The target is the cellulose biosynthesis protein BcsD from Asaia.

Target sequence: MISPDFSLFIHSLATELELQAGAEESDALLFSIGKRVAARLPLPHCHTTASFELECNAILALIGWGRIALEYDPQKNILHLYINDHPQVGALGKPVGTWFASFYAGALTAWFAQTGETVTLRHVTAASGNGLAFAVDARD

Starting nanobody, numbered sequentially along the chain: QVQLQESGGGLVQAGGSLRLSCAASGNSYLTFTVGWYRQAPGKEREFVAAISLLGRTNYADSVKGRFTISRDNAKNTVYLQMNSLKPEDTAVYYCASRYGGYWGQGTQVTVSS

In silico complex, binder last:
Amino acid sequence: MISPDFSLFIHSLATELELQAGAEESDALLFSIGKRVAARLPLPHCHTTASFELECNAILALIGWGRIALEYDPQKNILHLYINDHPQVGALGKPVGTWFASFYAGALTAWFAQTGETVTLRHVTAASGNGLAFAVDARD
Amino acid sequence: QVQLQESGGGLVQAGGSLRLSCAASGNSYLTFTVGWYRQAPGKEREFVAAISLLGRTNYADSVKGRFTISRDNAKNTVYLQMNSLKPEDTAVYYCASRYGGYWGQGTQVTVSS
């Protein structure tokens, strides 16, 4: 049995969303989709960043949507969240690379909330061109 | 597994101060929300204060303005500064993770009149 290849459809959908709604509204939609996915795939109770990373990665592995790493910088007192091997959109053109950033922000914000941690994920520049990175903020 | 260890309890006169520490050990990176609870003899355990991963605090009404919870994520340690202590603050103080998943062994605080 041959599985469908959704790449062209997803690329076309991403392009059409950006053209019709603009980047801001497209990001809000992706964030909401991410929250819905997290509600459908809830975490067990997590009490540490290590268990959160492990359990999120177990879910992401089931759906093939990359992996996360949490890294704390004690000098700046910043918690970073990196995403690698995420699905790519824009390999064939625009929108490029990191279109799923808002989807991940929605899902991970909702997964944090399931642990009792209310956070905002601020998108930051990843060291690798293909990865996504966030700073984990309480507000602002 | 997370192991929590309380320290800093003791005997103090009314109006005095103590600082409790809750050190997390094991192989975790950072603890999520950690709370302080207390239990006096013959009473049920009650909430005192909590601090989230990113520093949001919440206090029981009975300790607001007298107690301050804080955390040092570089040391993975949560502190409870207790000022203006009263005899009714006498209890065993426990630190615990959210949902009661991990508890420390407790530290005795005794406030004499």

All structures and effects on binding described here are computed predictions, not laboratory measurements.

## Variant 1

Problem: What follows from p.Phe32Tyr/p.Ser52Asn, adding a hydroxyl in the nanobody's CDR1 and an amide in CDR2?

Solution: Predicted binding is far weaker than for the starting design, which remains the running best. The binder's Phe32 nestles among target residues Cys46 to Thr49, Phe52, Phe112, Thr115 and Glu117, while its Ser52 only grazes Glu117. This partly nonpolar pocket may resist a hydroxyl, but the variant cannot be placed reliably, and either edit could be responsible.

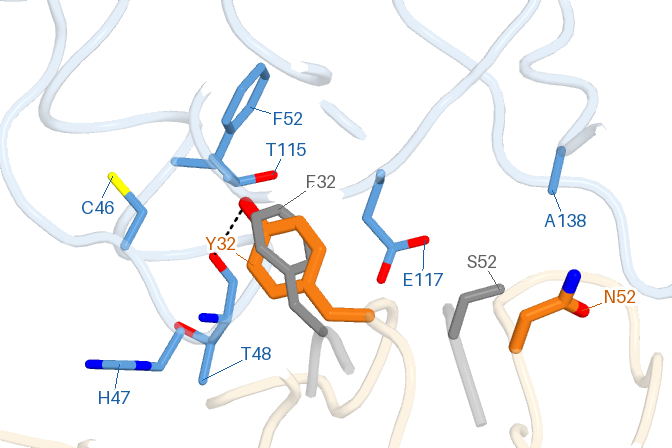
The p.Phe32Tyr/p.Ser52Asn edits, with old side chains gray, new ones orange and target residues, including His47, Phe52 and Glu117, blue. In every panel, a dashed line is a polar contact in that particular model; the text follows the consensus of the predictions, so the two can differ.

## Variant 2

Problem: How does p.Phe32Ile/p.Tyr99Phe fare, removing a CDR1 ring and a CDR3 hydroxyl?

Solution: The modelled interaction gets weaker, and neither edit is kept. Ile32 preserves the backbone hydrogen bond to target His47 but loses Thr49, Phe52 and Phe112. Phe99, like tyrosine, rests against target His45 and His47, so an underfilled pocket is the likelier cause.

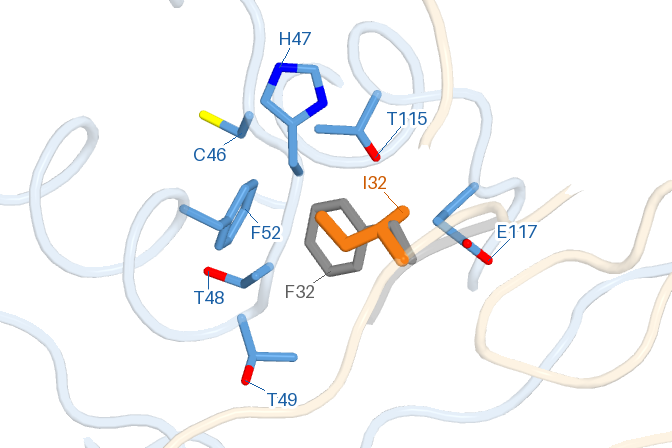
The p.Phe32Ile edit beside target His47, Thr49 and Phe52.

## Variant 3

Problem: What happens when p.Phe32Arg/p.Thr33Asp puts charges into CDR1?

Solution: The predicted effect is strongly negative, leaving the running best unchanged. No dependable binding geometry emerges. Arginine may bury a charge in the pocket, while aspartate could repel target Glu117, to which Thr33 hydrogen-bonds.

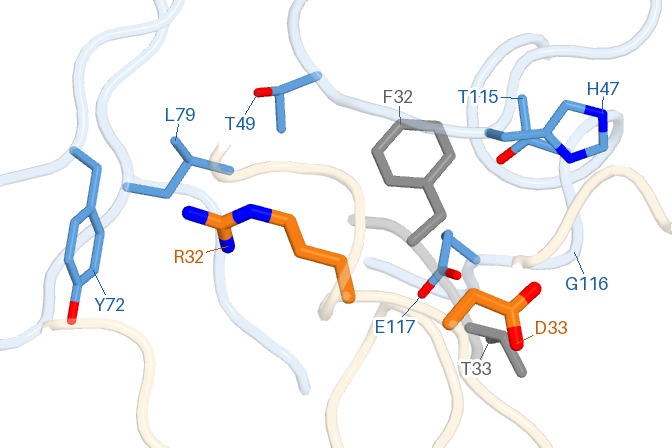
The p.Phe32Arg/p.Thr33Asp variant laid onto the earlier pose, near target His47 and Glu117.

## Variant 4

Problem: What does p.Thr31Val/p.Tyr99Phe do, removing hydroxyls from CDR1 and CDR3?

Solution: It is predicted to strengthen binding and becomes the running best. Residue 31 only brushes target His47 and Thr48, before and after. Phe99 keeps both target histidines, His45 and His47, and adds Thr115, although binder Ser97 loses His47. The added packing may explain the gain, but neither edit is tested alone.

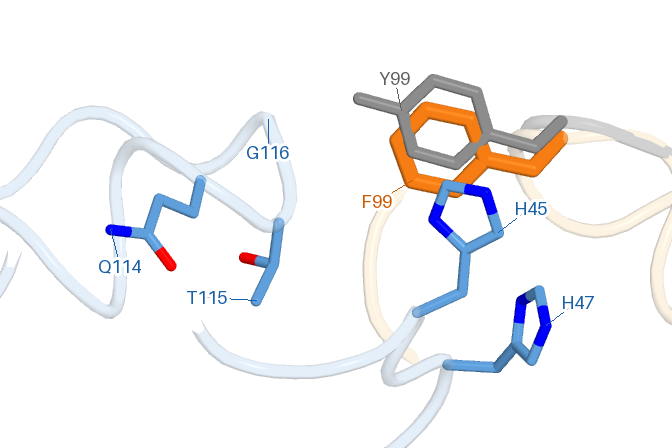
The p.Tyr99Phe edit with target His45, His47 and Thr115.

## Variant 5

Problem: Suppose CDR1 gains a ring and CDR3 loses one, through p.Thr33Tyr/p.Phe99Thr. What results?

Solution: The variant is inferior by the score and is dropped. Tyr33 holds target Glu117 through its backbone alone, losing threonine's side-chain hydrogen bond. Thr99 hydrogen-bonds to target His47 but gives up His45 and Thr115, and binder Arg98 loses its hold too. Both loops plausibly contribute.

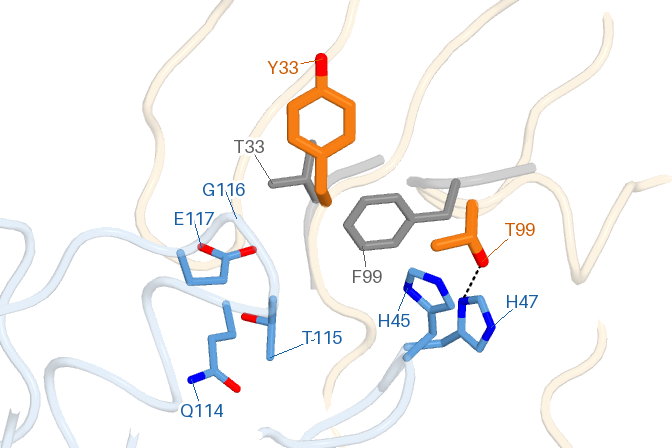
The p.Thr33Tyr/p.Phe99Thr edits near target His45, His47 and Glu117.

## Variant 6

Problem: Where does p.Ser52Ala/p.Gly101Glu lead, trimming a CDR2 side chain and adding an acid to CDR3?

Solution: Predicted binding is stronger, and both edits carry forward. Gly101 scarcely reaches target His47, whereas Glu101 lies against His45 and His47 and hydrogen-bonds to both. A carboxylate suits histidine donors, so it probably drives the gain, though it is not isolated. Binder residue 52 still just grazes target Glu117.

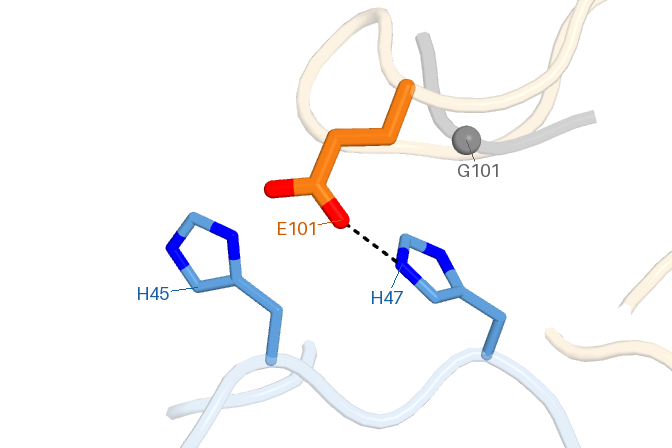
The p.Gly101Glu edit with target His45 and His47.

## Variant 7

Problem: How does the interface respond to p.Phe32Asn/p.Leu54Lys, making CDR1 and CDR2 more polar?

Solution: The modelled interaction gets much weaker, so the running best stands. The edits remove the pocket-filling ring and a leucine that lies along target strand residues Val136 to Ala138. Lost hydrophobic packing is a reasonable inference, although the variant's placement is too uncertain to confirm it.

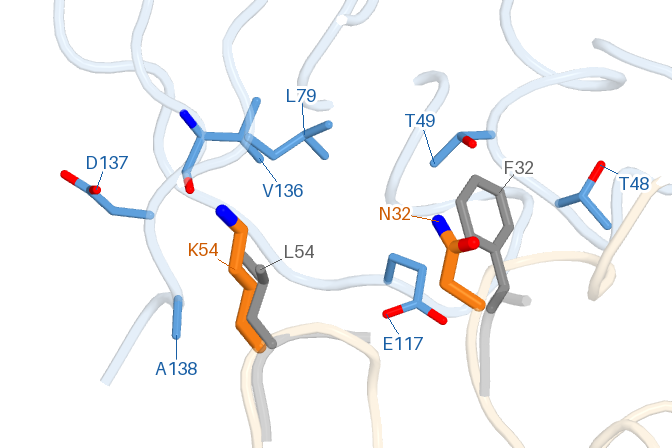
The p.Phe32Asn/p.Leu54Lys variant laid onto the earlier pose, near target Thr49, Val136 and Ala138.

## Variant 8

Problem: What comes of p.Leu54Phe/p.Phe99Tyr, adding a CDR2 ring and restoring a CDR3 hydroxyl?

Solution: Predicted binding is about the same, and the edits are not adopted. Phe54 keeps leucine's contacts and adds target Leu79 and Val119. Tyr99 trades target Thr115 for a hydrogen bond to the Gln114 backbone, while binder Tyr29 loses target Ala50. Gains and losses may cancel.

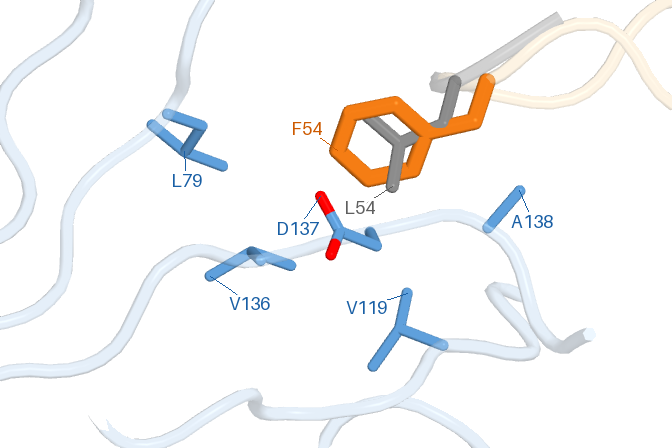
The p.Leu54Phe edit among target Leu79, Val119 and Val136.

## Variant 9

Problem: What is the effect of p.Val31His/p.Phe99Asn, placing polar groups in CDR1 and CDR3?

Solution: The pair is predicted to weaken binding and is set aside. His31 settles against target Thr48, but Asn99 retains only His47. Binder Glu101 also loses target His45, suggesting that a ring at 99 helps organize this patch.

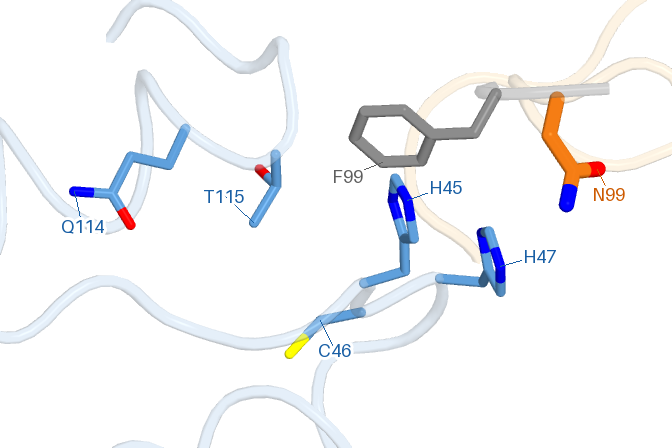
The p.Phe99Asn edit near target His45, His47 and Thr115.

## Variant 10

Problem: What about p.Phe32Thr/p.Ala52Arg, with a smaller residue in CDR1 and a larger one in CDR2?

Solution: This variant is far inferior by the score and is discarded. Its position on the target is unresolved. Threonine probably leaves the pocket underfilled, and any attraction between arginine and nearby target Glu117 appears insufficient to compensate.

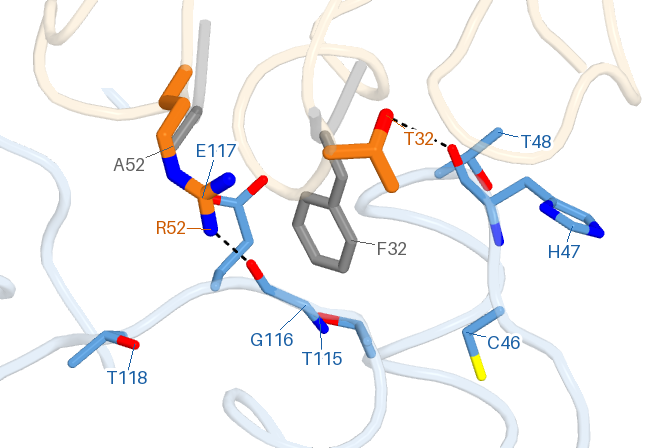
The p.Phe32Thr/p.Ala52Arg edits with target His47, Thr115 and Glu117.

## Variant 11

Problem: How does p.Arg98Thr perform, exchanging a long, charged CDR3 side chain for a short, neutral one?

Solution: The modelled interaction gets stronger, giving a new running best. Arg98 leans on target Gly116 and bonds to His47 through its own backbone. Thr98 instead sits against His47 and hydrogen-bonds to the target's Thr115 backbone. This lone edit earns the credit, probably because a short hydroxyl-bearing side chain fits here, even though binder Phe99 loses His47.

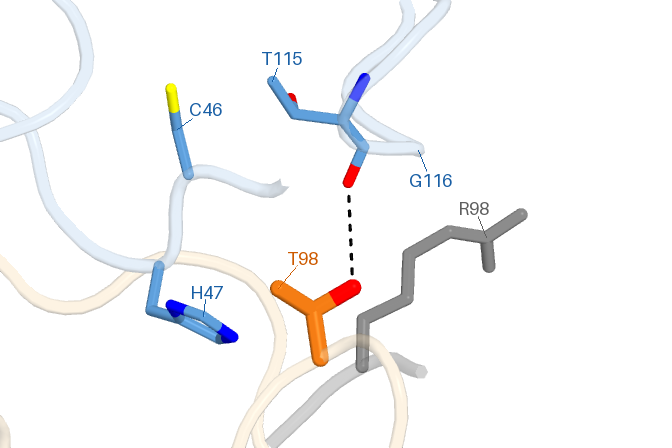
The p.Arg98Thr edit beside target His47, Thr115 and Gly116.

## Variant 12

Problem: What follows when p.Phe32Thr/p.Leu53Asn replaces hydrophobic residues in CDR1 and CDR2?

Solution: Predicted binding is much weaker, and the running best holds. Leu53 meets target Glu117 through both packing and a backbone hydrogen bond. With no trustworthy arrangement for the variant, changes there cannot be separated from the loss of the Phe32 ring.

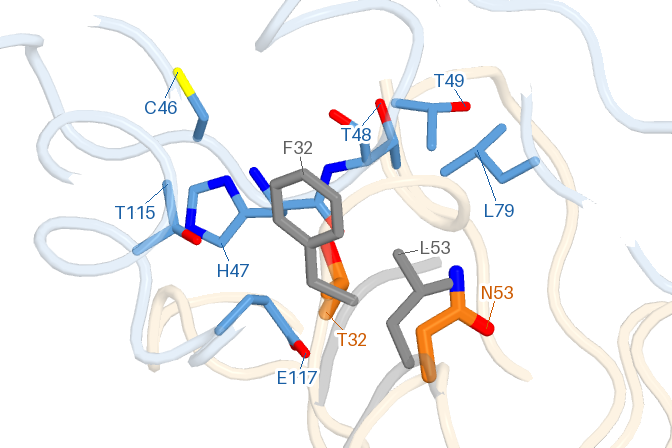
The p.Phe32Thr/p.Leu53Asn variant laid onto the earlier pose, near target His47, Thr49 and Glu117.

## Variant 13

Problem: What if CDR1 swaps two side chains, as in p.Leu30Phe/p.Phe32Leu?

Solution: The predicted effect is negative, and the swap is not retained. Phe30 keeps the backbone bonds to target Thr49 and the contact with Tyr72, adding Pro74. Leu32, however, loses target Cys46, Phe52 and Phe112. New contacts elsewhere apparently cannot repay that loss.

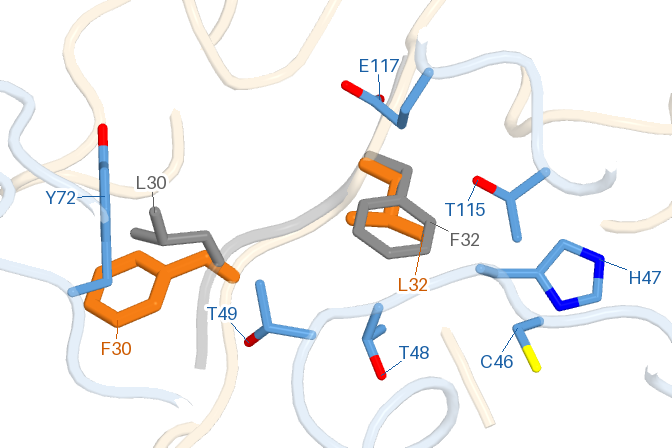
The p.Leu30Phe/p.Phe32Leu edits with target Cys46, Thr49 and Tyr72.

## Variant 14

Problem: How does p.Phe32Ile/p.Arg56Leu compare, putting aliphatic side chains in CDR1 and CDR2?

Solution: It is predicted to weaken binding greatly and is left behind. Arg56 only skims target Arg139, whereas Leu56 contacts Ala138 and Asp140. Ile32 loses target Cys46, Thr49, Phe52 and Phe112. The binder's Thr33 and Thr98 also lose hydrogen bonds, to target Glu117 and Thr115 respectively, which may deepen the drop.

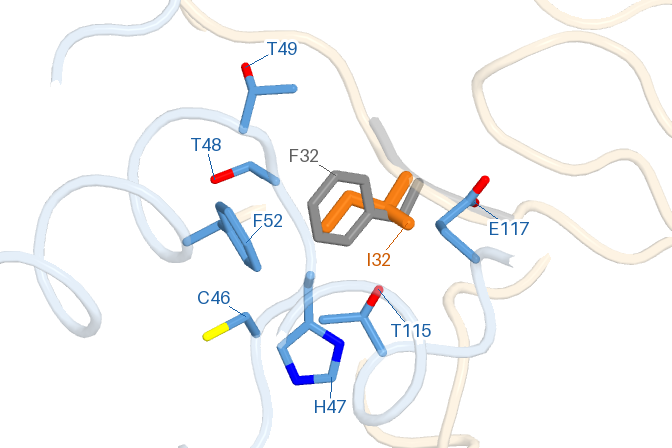
The p.Phe32Ile edit near target Cys46, Phe52 and Thr115.

## Variant 15

Problem: What does p.Leu30Pro/p.Phe32Ser do, bringing proline and serine into CDR1?

Solution: The modelled interaction gets far weaker, and neither edit is taken up. No reliable complex is predicted. Proline lacks an amide hydrogen and may disrupt the backbone bonding of Leu30 to target Thr49, while serine is probably too small and polar for the pocket.

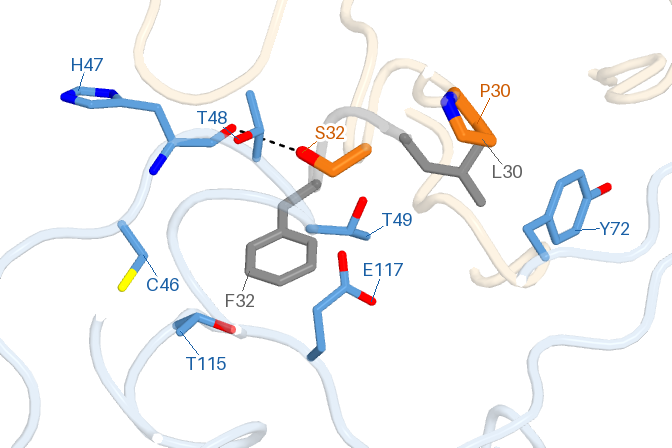
The p.Leu30Pro/p.Phe32Ser edits beside target His47, Thr49 and Tyr72.

## What the predictions favor

The overall best is variant 11, carrying p.Thr31Val/p.Ser52Ala/p.Arg98Thr/p.Tyr99Phe/p.Gly101Glu, with far stronger predicted binding than the starting design.

Final sequence: QVQLQESGGGLVQAGGSLRLSCAASGNSYLVFTVGWYRQAPGKEREFVAAIALLGRTNYADSVKGRFTISRDNAKNTVYLQMNSLKPEDTAVYYCASTFGEYWGQGTQVTVSS

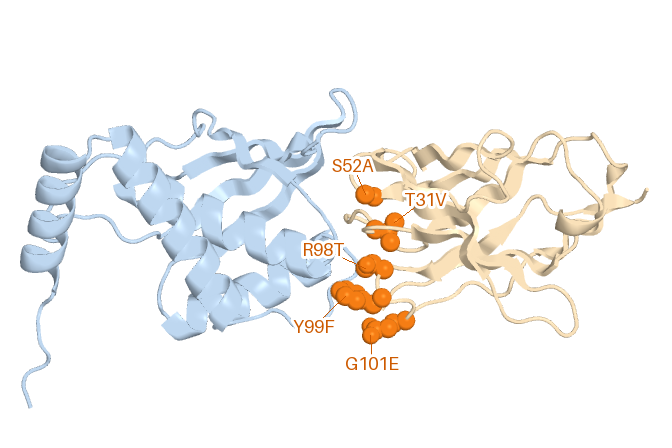
The final complex, with the target pale blue, the binder pale orange and side chains that differ from the start as orange spheres.

The predictions favor phenylalanine at binder position 32, reaching target Phe52 and Phe112. Every variant replacing it fares worse, although each carries a second edit. Around this apparent anchor, the favored design keeps Leu30 backbone-bonded to target Thr49, Thr33 and Leu53 engaging target Glu117, and a hydrophobic residue at 54 along the target strand.

In CDR3, they favor threonine at 98 for the target's Thr115 backbone, an aromatic ring at 99 against target His45, and glutamate at 101 bonding to target His45 and His47. Binder Val31 and Ala52 make little contact, and their own contributions are unknown.

Besides replacements of Phe32, the predictions disfavor variants with small polar residues at 99, aspartate or tyrosine at 33, or proline at 30, though these warnings also rest on paired edits.